Tuning a minibinder against bacterial ribosomal protein uS9

The starting design was a 76-residue minibinder that laid two helices across a largely helical face of its target, bacterial small ribosomal subunit protein uS9.

Starting design: GPHLEPSREELEFYRRFERIKEIILRPLAYAMDFVIRLIQYYKRNYPGDEEAEEIIEILRIIFRLLLRIADAVQDL

Target: MSTKTTDTTMTRAVGRRKEASARVRITLGTGVISINDRELKQYFPALLMQQKVLAPLVVAGKDNAFDVSVKVVGGGTTGQAEAVRHGIARALVAWNPDFKPVLRAEGFMTRDARSKERKKPGLLKARRGRQWKKR

Predicted complex (target, then binder):
Amino acid sequence: MSTKTTDTTMTRAVGRRKEASARVRITLGTGVISINDRELKQYFPALLMQQKVLAPLVVAGKDNAFDVSVKVVGGGTTGQAEAVRHGIARALVAWNPDFKPVLRAEGFMTRDARSKERKKPGLLKARRGRQWKKR
Amino acid sequence: GPHLEPSREELEFYRRFERIKEIILRPLAYAMDFVIRLIQYYKRNYPGDEEAEEIIEILRIIFRLLLRIADAVQDL
Repeated sequence: MSTKTTDTTMTRAVGRRKEASARVRITLGTGVISINDRELKQYFPALLMQQKVLAPLVVAGKDNAFDVSVKVVGGGTTGQAEAVRHGIARALVAWNPDFKPVLRAEGFMTRDARSKERKKPGLLKARRGRQWKKR
Repeated sequence: GPHLEPSREELEFYRRFERIKEIILRPLAYAMDFVIRLIQYYKRNYPGDEEAEEIIEILRIIFRLLLRIADAVQDL
């Protein structure tokens, strides 16, 4: 029993944003983050994207407590970073449900960034809105 | 006639707007990084200190506010 070995538990989750999908795995560790087999700063050179990825860990008070491995595909850079954020948040809650209130308060648990409306209007809608009236 | 269809004007407006967003988002990213470094500083130098833990919670609130602003700007 002596030890030392129960640190291998891995928790998985999927995050999504627009066209991006991120398969996330977390385990207790020292804060190492790997995305598509690259370091966080190597995969996301822009600091804001790095902050998006770190955000659920920071908000949960666990910014150096987990090692994170991600396989992300699809979408653009911002969409991928947000998909990774979503996946990490879901993995943290699966690891310990006590993280759910704080992660939900920040909207990391849902895609509600656009829950208000469908997105920006299309070009067709812009034309209709400014010139022809529906009548 | 002239370009009354707004495709080129729309693209130029979009590019200008994205550039303005970047000008706002970059300092926000640096501010968030500084807040994270402060959190780590207090964790490292004052472990178990009750007052330091209160400061860390304030710093987390600040980080969350900055991130909400950054997300809102990015989604415009």

The binder's first helix ran from target Leu47 and Leu48 to the loop holding target Gly61 and Asp63. Its second helix covered target Ala55, Val58, Val59 and Phe108 and formed salt bridges with target Lys52, Arg85 and Glu106. Nothing was measured experimentally; all structures and binding effects were computed. Each mutant was built on the current lead, initially the starting design.

The first mutant combined p.Glu10Asp, at a position without steady target contact, and p.Ala29Gly, where alanine had rested against target Leu47 and Leu48. Computed binding went down. Gly29 only grazed target Leu47 and Gln51, and the binder shifted, its Gln40 gaining a hydrogen bond to target Asp63. Losing the methyl group may have loosened the packing.

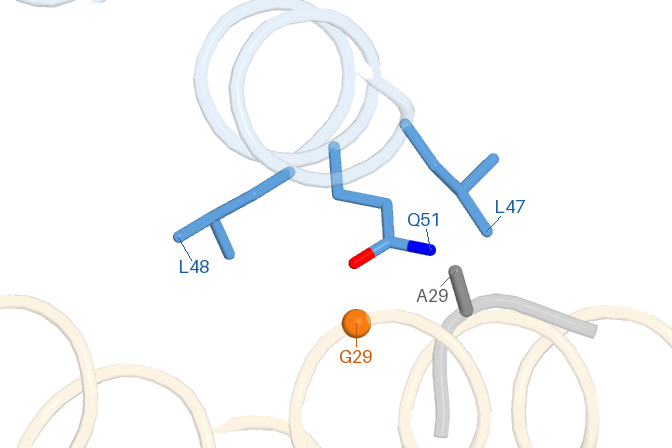
The p.Ala29Gly replacement, with the old side chain gray, the new orange, and target Leu47, Leu48 and Gln51 blue. Only one of the repeated predictions is pictured each time, with dashes for its possible hydrogen bonds; the text goes by what most predictions agree on, which may be fewer bonds.

Binder Met32, which lay against target Gln51, was changed by p.Met32Asp. This was predicted to diminish binding sharply. No reliable pose emerged, perhaps because a short, charged side chain could not reproduce methionine's packing and was costly to bury.

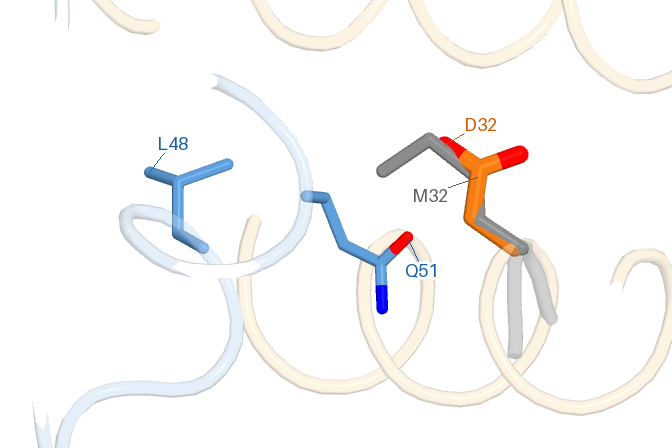
The p.Met32Asp replacement beside target Leu48 and Gln51.

Next, p.Glu10Asp was paired with p.Arg60Val, which removed a hydrogen bond to the backbone of target Val58. The pair was predicted to be beneficial and became the current lead. Val60 lightly touched target Val58 and Val59, Asp10 made no steady contact, and the backbone of binder Ala29 gained a hydrogen bond to target Gln51. A compact nonpolar residue may have suited the two valines, although neither replacement was tried alone.

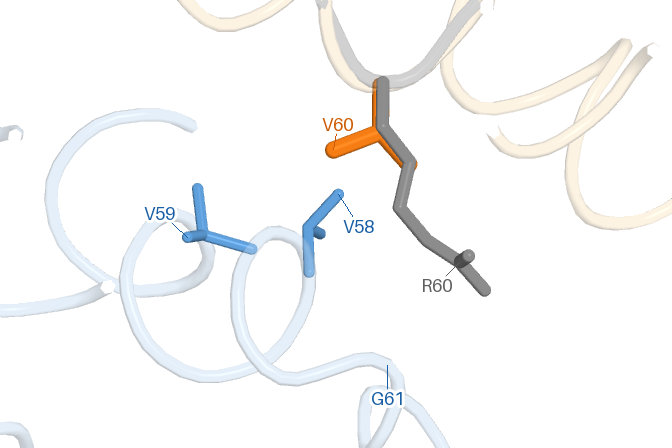
The p.Arg60Val replacement near target Val58, Val59 and Gly61.

The replacements p.Arg64Trp and p.Arg68Met removed arginines that were both salt-bridged to target Glu106. Arg64 had also leaned on target Val59, and Arg68 had hydrogen-bonded to the backbone of target Ala105. The change was expected to hurt. Trp64 packed and hydrogen-bonded with target Glu106, while Met68 made no lasting contact, suggesting that this acidic spot preferred positive partners.

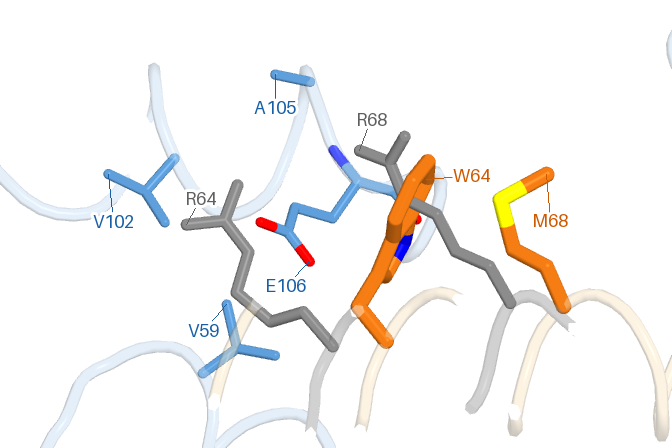
The p.Arg64Trp and p.Arg68Met replacements with target Val59, Val102, Ala105 and Glu106.

Another mutant joined p.Ala29Arg, against target Leu47 and Leu48, with p.Leu76Phe, in a tail lacking steady contact. Computed binding fell steeply. Arg29 kept its contacts with target Leu48 and Gln51, but both it and binder Tyr30 lost target Leu47, and Phe76 remained unengaged. The long arginine probably disturbed a close fit.

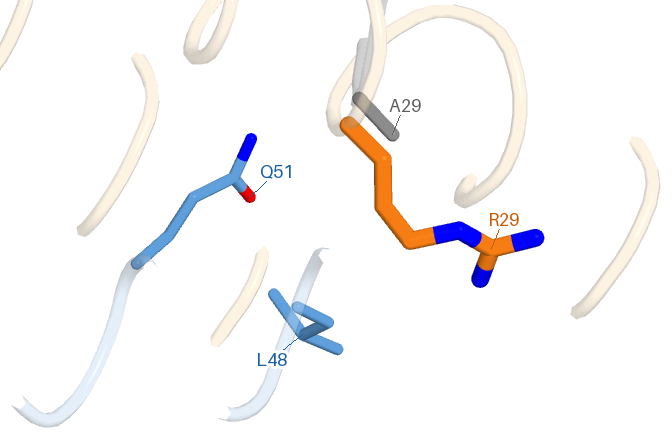
The p.Ala29Arg replacement by target Leu48 and Gln51, with the old binder overlaid on the new pose.

With p.Ala29Tyr and p.Arg68Asp, the same alanine changed along with a salt-bridge partner of target Glu106. The result was predicted to be strongly deleterious, and no dependable pose was found. Crowding by the ring and repulsion between the acids were both plausible causes.

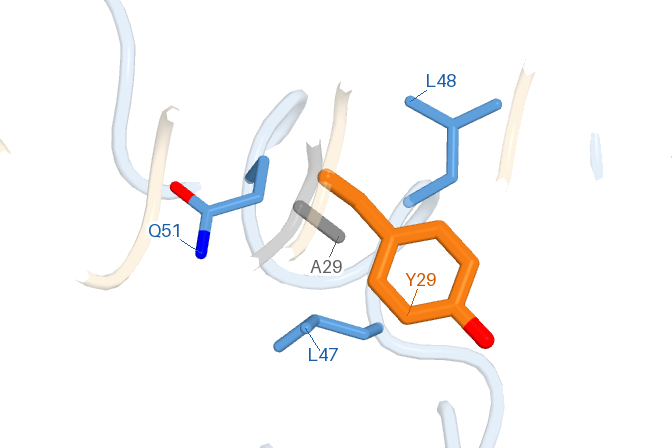
The p.Ala29Tyr replacement with target Leu47, Leu48 and Gln51.

The combination of p.Met32His and p.Arg64Lys altered the methionine on target Gln51 and the arginine on target Val59 and Glu106. It was expected to hurt badly, and the binder could not be placed with confidence. Since lysine preserved the charge, the lost methionine was a reasonable suspect, but the effects were not separated.

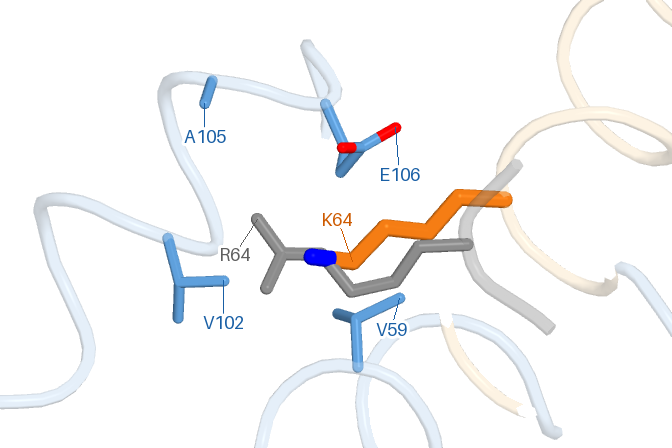
The p.Arg64Lys replacement with target Val59, Val102, Ala105 and Glu106.

In the next mutant, p.Lys43Asn removed a salt bridge to target Asp63 and a hydrogen bond to the backbone of target Gly61, while p.Asp75Gln neutralized an acid near target Glu82. Computed binding dropped. In a shifted pose, Asn43 merely brushed target Asp63, as Gln75 did target Arg17. Losing the lysine's bonds likely outweighed any relief from repulsion.

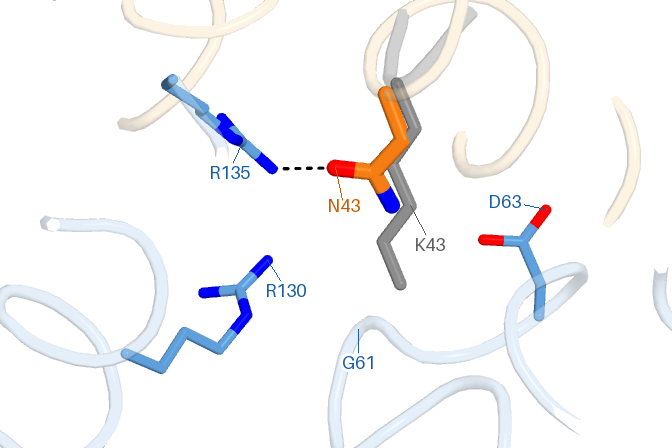
The p.Lys43Asn replacement with target Gly61, Asp63, Arg130 and Arg135, the old binder overlaid on the new pose.

The pair p.Leu25Gln and p.Phe63Arg changed the leucine on target Leu48 and the phenylalanine on target Ala55 and Val58. Together they were predicted to diminish binding greatly. No trustworthy pose remained, probably because polar groups now faced nonpolar surface from both binder helices.

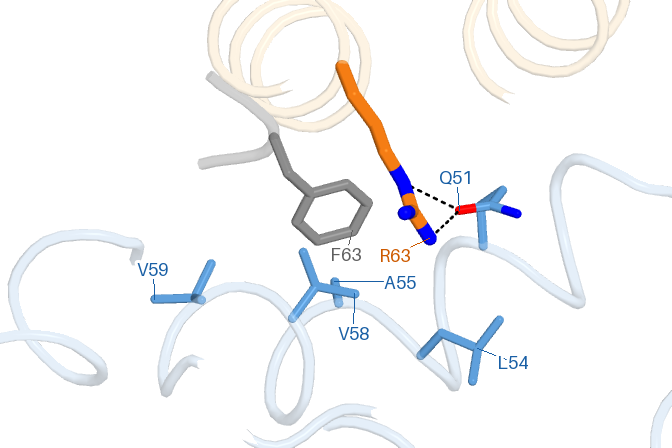
The p.Phe63Arg replacement among target Gln51, Leu54, Ala55, Val58 and Val59.

On its own, p.Asp33Ser shortened a residue lying against target Leu47. It was predicted to be deleterious. Ser33 still met the same leucine, so the contacts did not explain the loss.

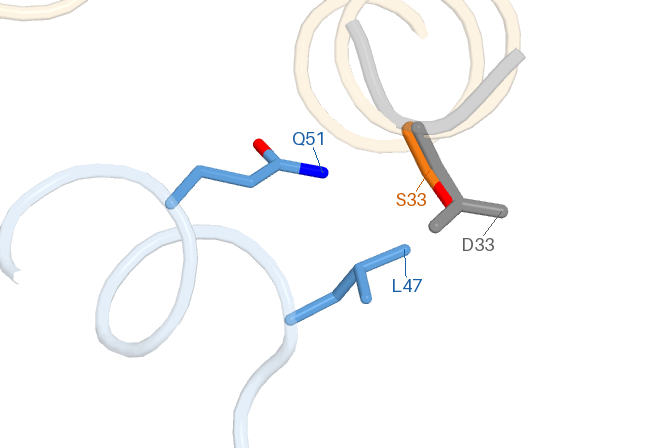
The p.Asp33Ser replacement beside target Leu47 and Gln51.

The replacement p.Leu25Tyr put a ring where leucine had met target Leu48. Computed binding went far down. Tyr25 retained that contact, leaving the cause unclear, though the site may have favored leucine's shape and nonpolar tip.

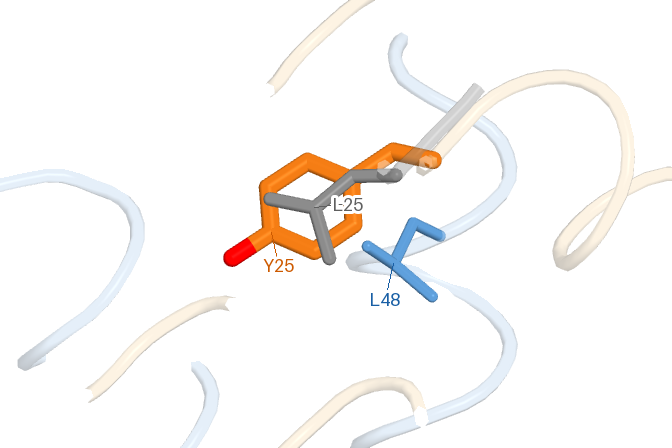
The p.Leu25Tyr replacement against target Leu48.

A mutant carrying p.Ala29Leu and p.Arg68Val changed the alanine on target Leu47 and Leu48 and the arginine bonded to target Ala105 and Glu106. It was expected to hurt severely and yielded no convincing pose. Even nonpolar bulk may have been too much at position 29, and the missing salt bridge could have added to the cost.

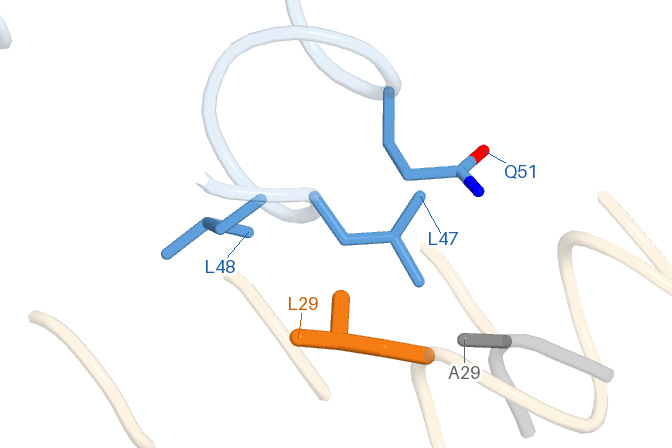
The p.Ala29Leu replacement near target Leu47, Leu48 and Gln51.

Then p.Ala29Tyr returned beside the target leucines, this time with p.Arg64Val at the contact with target Val59 and Glu106. The pair was predicted to be highly deleterious. The binder had no reliable placement, again consistent with crowding, lost charge pairing or both.

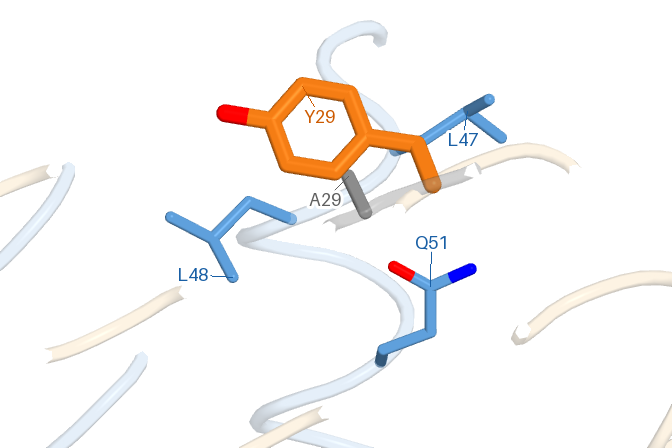
The p.Ala29Tyr replacement facing target Leu47, Leu48 and Gln51.

Binder Gln74, which had hydrogen-bonded to target Lys52, became an acid through p.Gln74Glu. This was predicted to boost binding and was carried into the current lead. Glu74 formed a salt bridge with target Lys52 and rested against target Leu48. The added attraction apparently outweighed the like charge of nearby target Glu82.

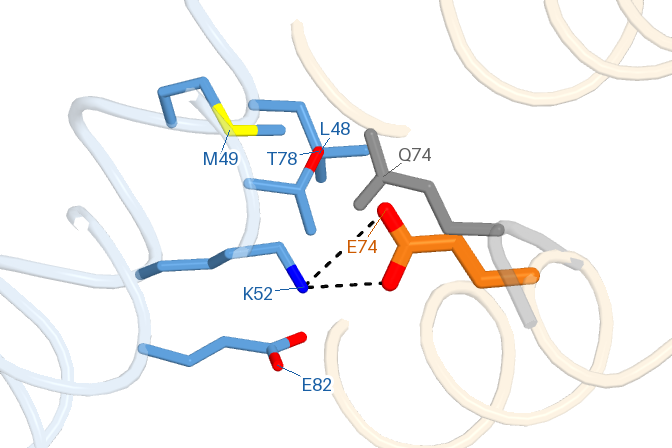
The p.Gln74Glu replacement with target Leu48, Met49, Lys52, Thr78 and Glu82.

The next mutant coupled p.Leu11Glu, at a position without steady contact, to p.Arg64Met, facing target Val59 and Glu106. Computed binding declined. Glu11 stayed unengaged, and Met64 kept the packing without the salt bridge. The pose also moved, and binder Asp71 came near the like-charged target Glu82. Packing alone seemed a poor substitute for arginine's charge.

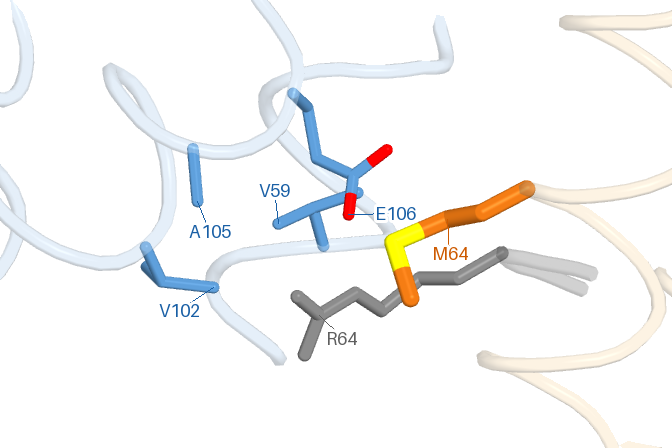
The p.Arg64Met replacement with target Val59, Val102, Ala105 and Glu106.

The replacements p.Asp33Asn and p.Gln40Tyr altered the aspartate on target Leu47 and a glutamine that had skimmed target Asp63 and Asn64. They were predicted to diminish binding markedly. Asn33 stayed on target Leu47, Tyr40 lay against target Asp63, and binder Asp71 approached target Glu82. That repulsion may have contributed, but the contacts hardly accounted for so large a loss.

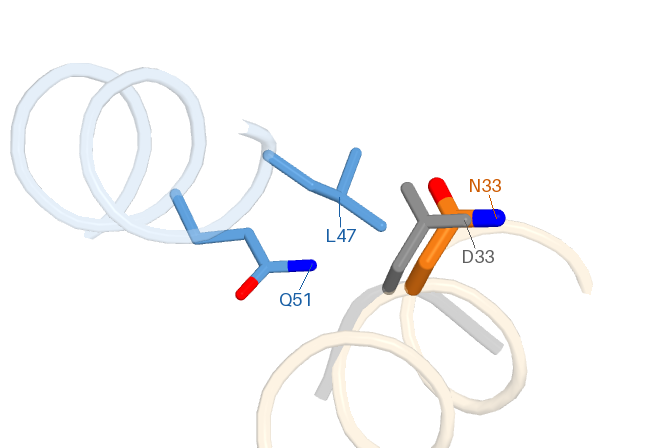
The p.Asp33Asn replacement beside target Leu47 and Gln51.

Another mutant combined p.Ala29Gly, at target Leu47 and Leu48, with p.Ile36Tyr, where isoleucine had sat on target Val58. It was expected to help and became the current lead. Gly29 made only glancing contacts, while Tyr36 spread across target Leu54, Val58 and Asp63. Binder Gln40 gained hydrogen bonds to target Asp63 and Asn64, and binder Phe63 reached target Gln51. The ring's broader coverage was a plausible reason, since the earlier glycine mutant had fared poorly, but the backgrounds differed and the two replacements may have cooperated.

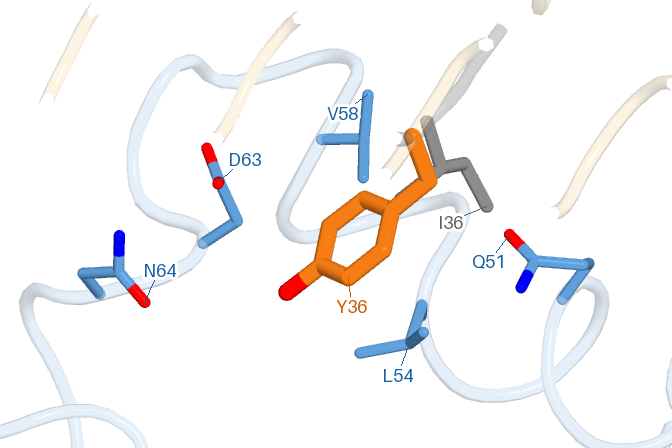
The p.Ile36Tyr replacement among target Gln51, Leu54, Val58, Asp63 and Asn64.

The replacement p.His3Asp, in a loop without steady contact, accompanied another try of p.Asp33Ser at target Leu47. The pair was predicted to be roughly neutral and was not kept. Asp3 remained unengaged and Ser33 held its contact, while a shift in pose separated binder Arg37 from the like-charged target Lys41. That relief may have offset serine's earlier cost.

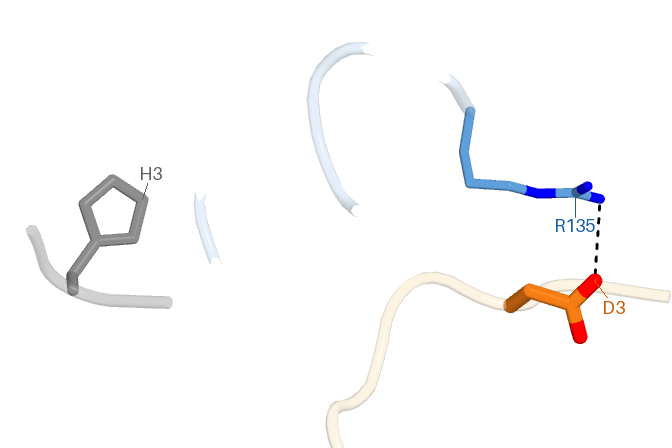
The p.His3Asp replacement with target Arg135, the old binder overlaid on the new pose.

The best design overall carried p.Glu10Asp, p.Ala29Gly, p.Ile36Tyr, p.Arg60Val and p.Gln74Glu. It was predicted to bind far better than the start, through a confidently modelled interface.

Final design: GPHLEPSREDLEFYRRFERIKEIILRPLGYAMDFVYRLIQYYKRNYPGDEEAEEIIEILVIIFRLLLRIADAVEDL

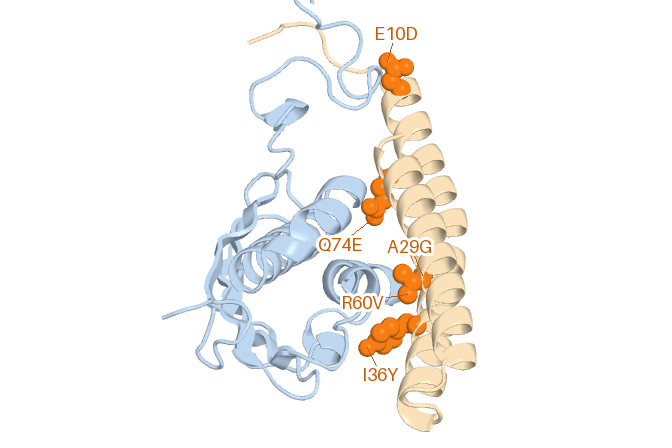
The whole final complex, with the target pale blue, the binder pale orange and the changed side chains as orange spheres.

For this target, the predictions favored close packing, with binder Leu25 and Ala70 on target Leu48, Tyr30 and Asp33 on target Leu47, and Met32 on target Gln51. Binder Tyr36 and Phe63 supplied aromatic cover around target Val58, with a compact Val60 nearby and Leu67 on target Phe108. Binder position 29 was best kept small, with glycine favored only alongside Tyr36.

Around that center, the predictions favored complementary polar groups: binder Gln40 and Lys43 for target Asp63, arginines at 64 and 68 toward target Glu106 (though only Arg64 held that contact in the final model), Asp71 for target Lys52 and Arg85, and Glu74 for target Lys52. They argued against bulk at binder position 29, polar replacements at 25, 32 or 63, and loss of positive charge at 43, 64 or 68, although much of that evidence came from paired replacements.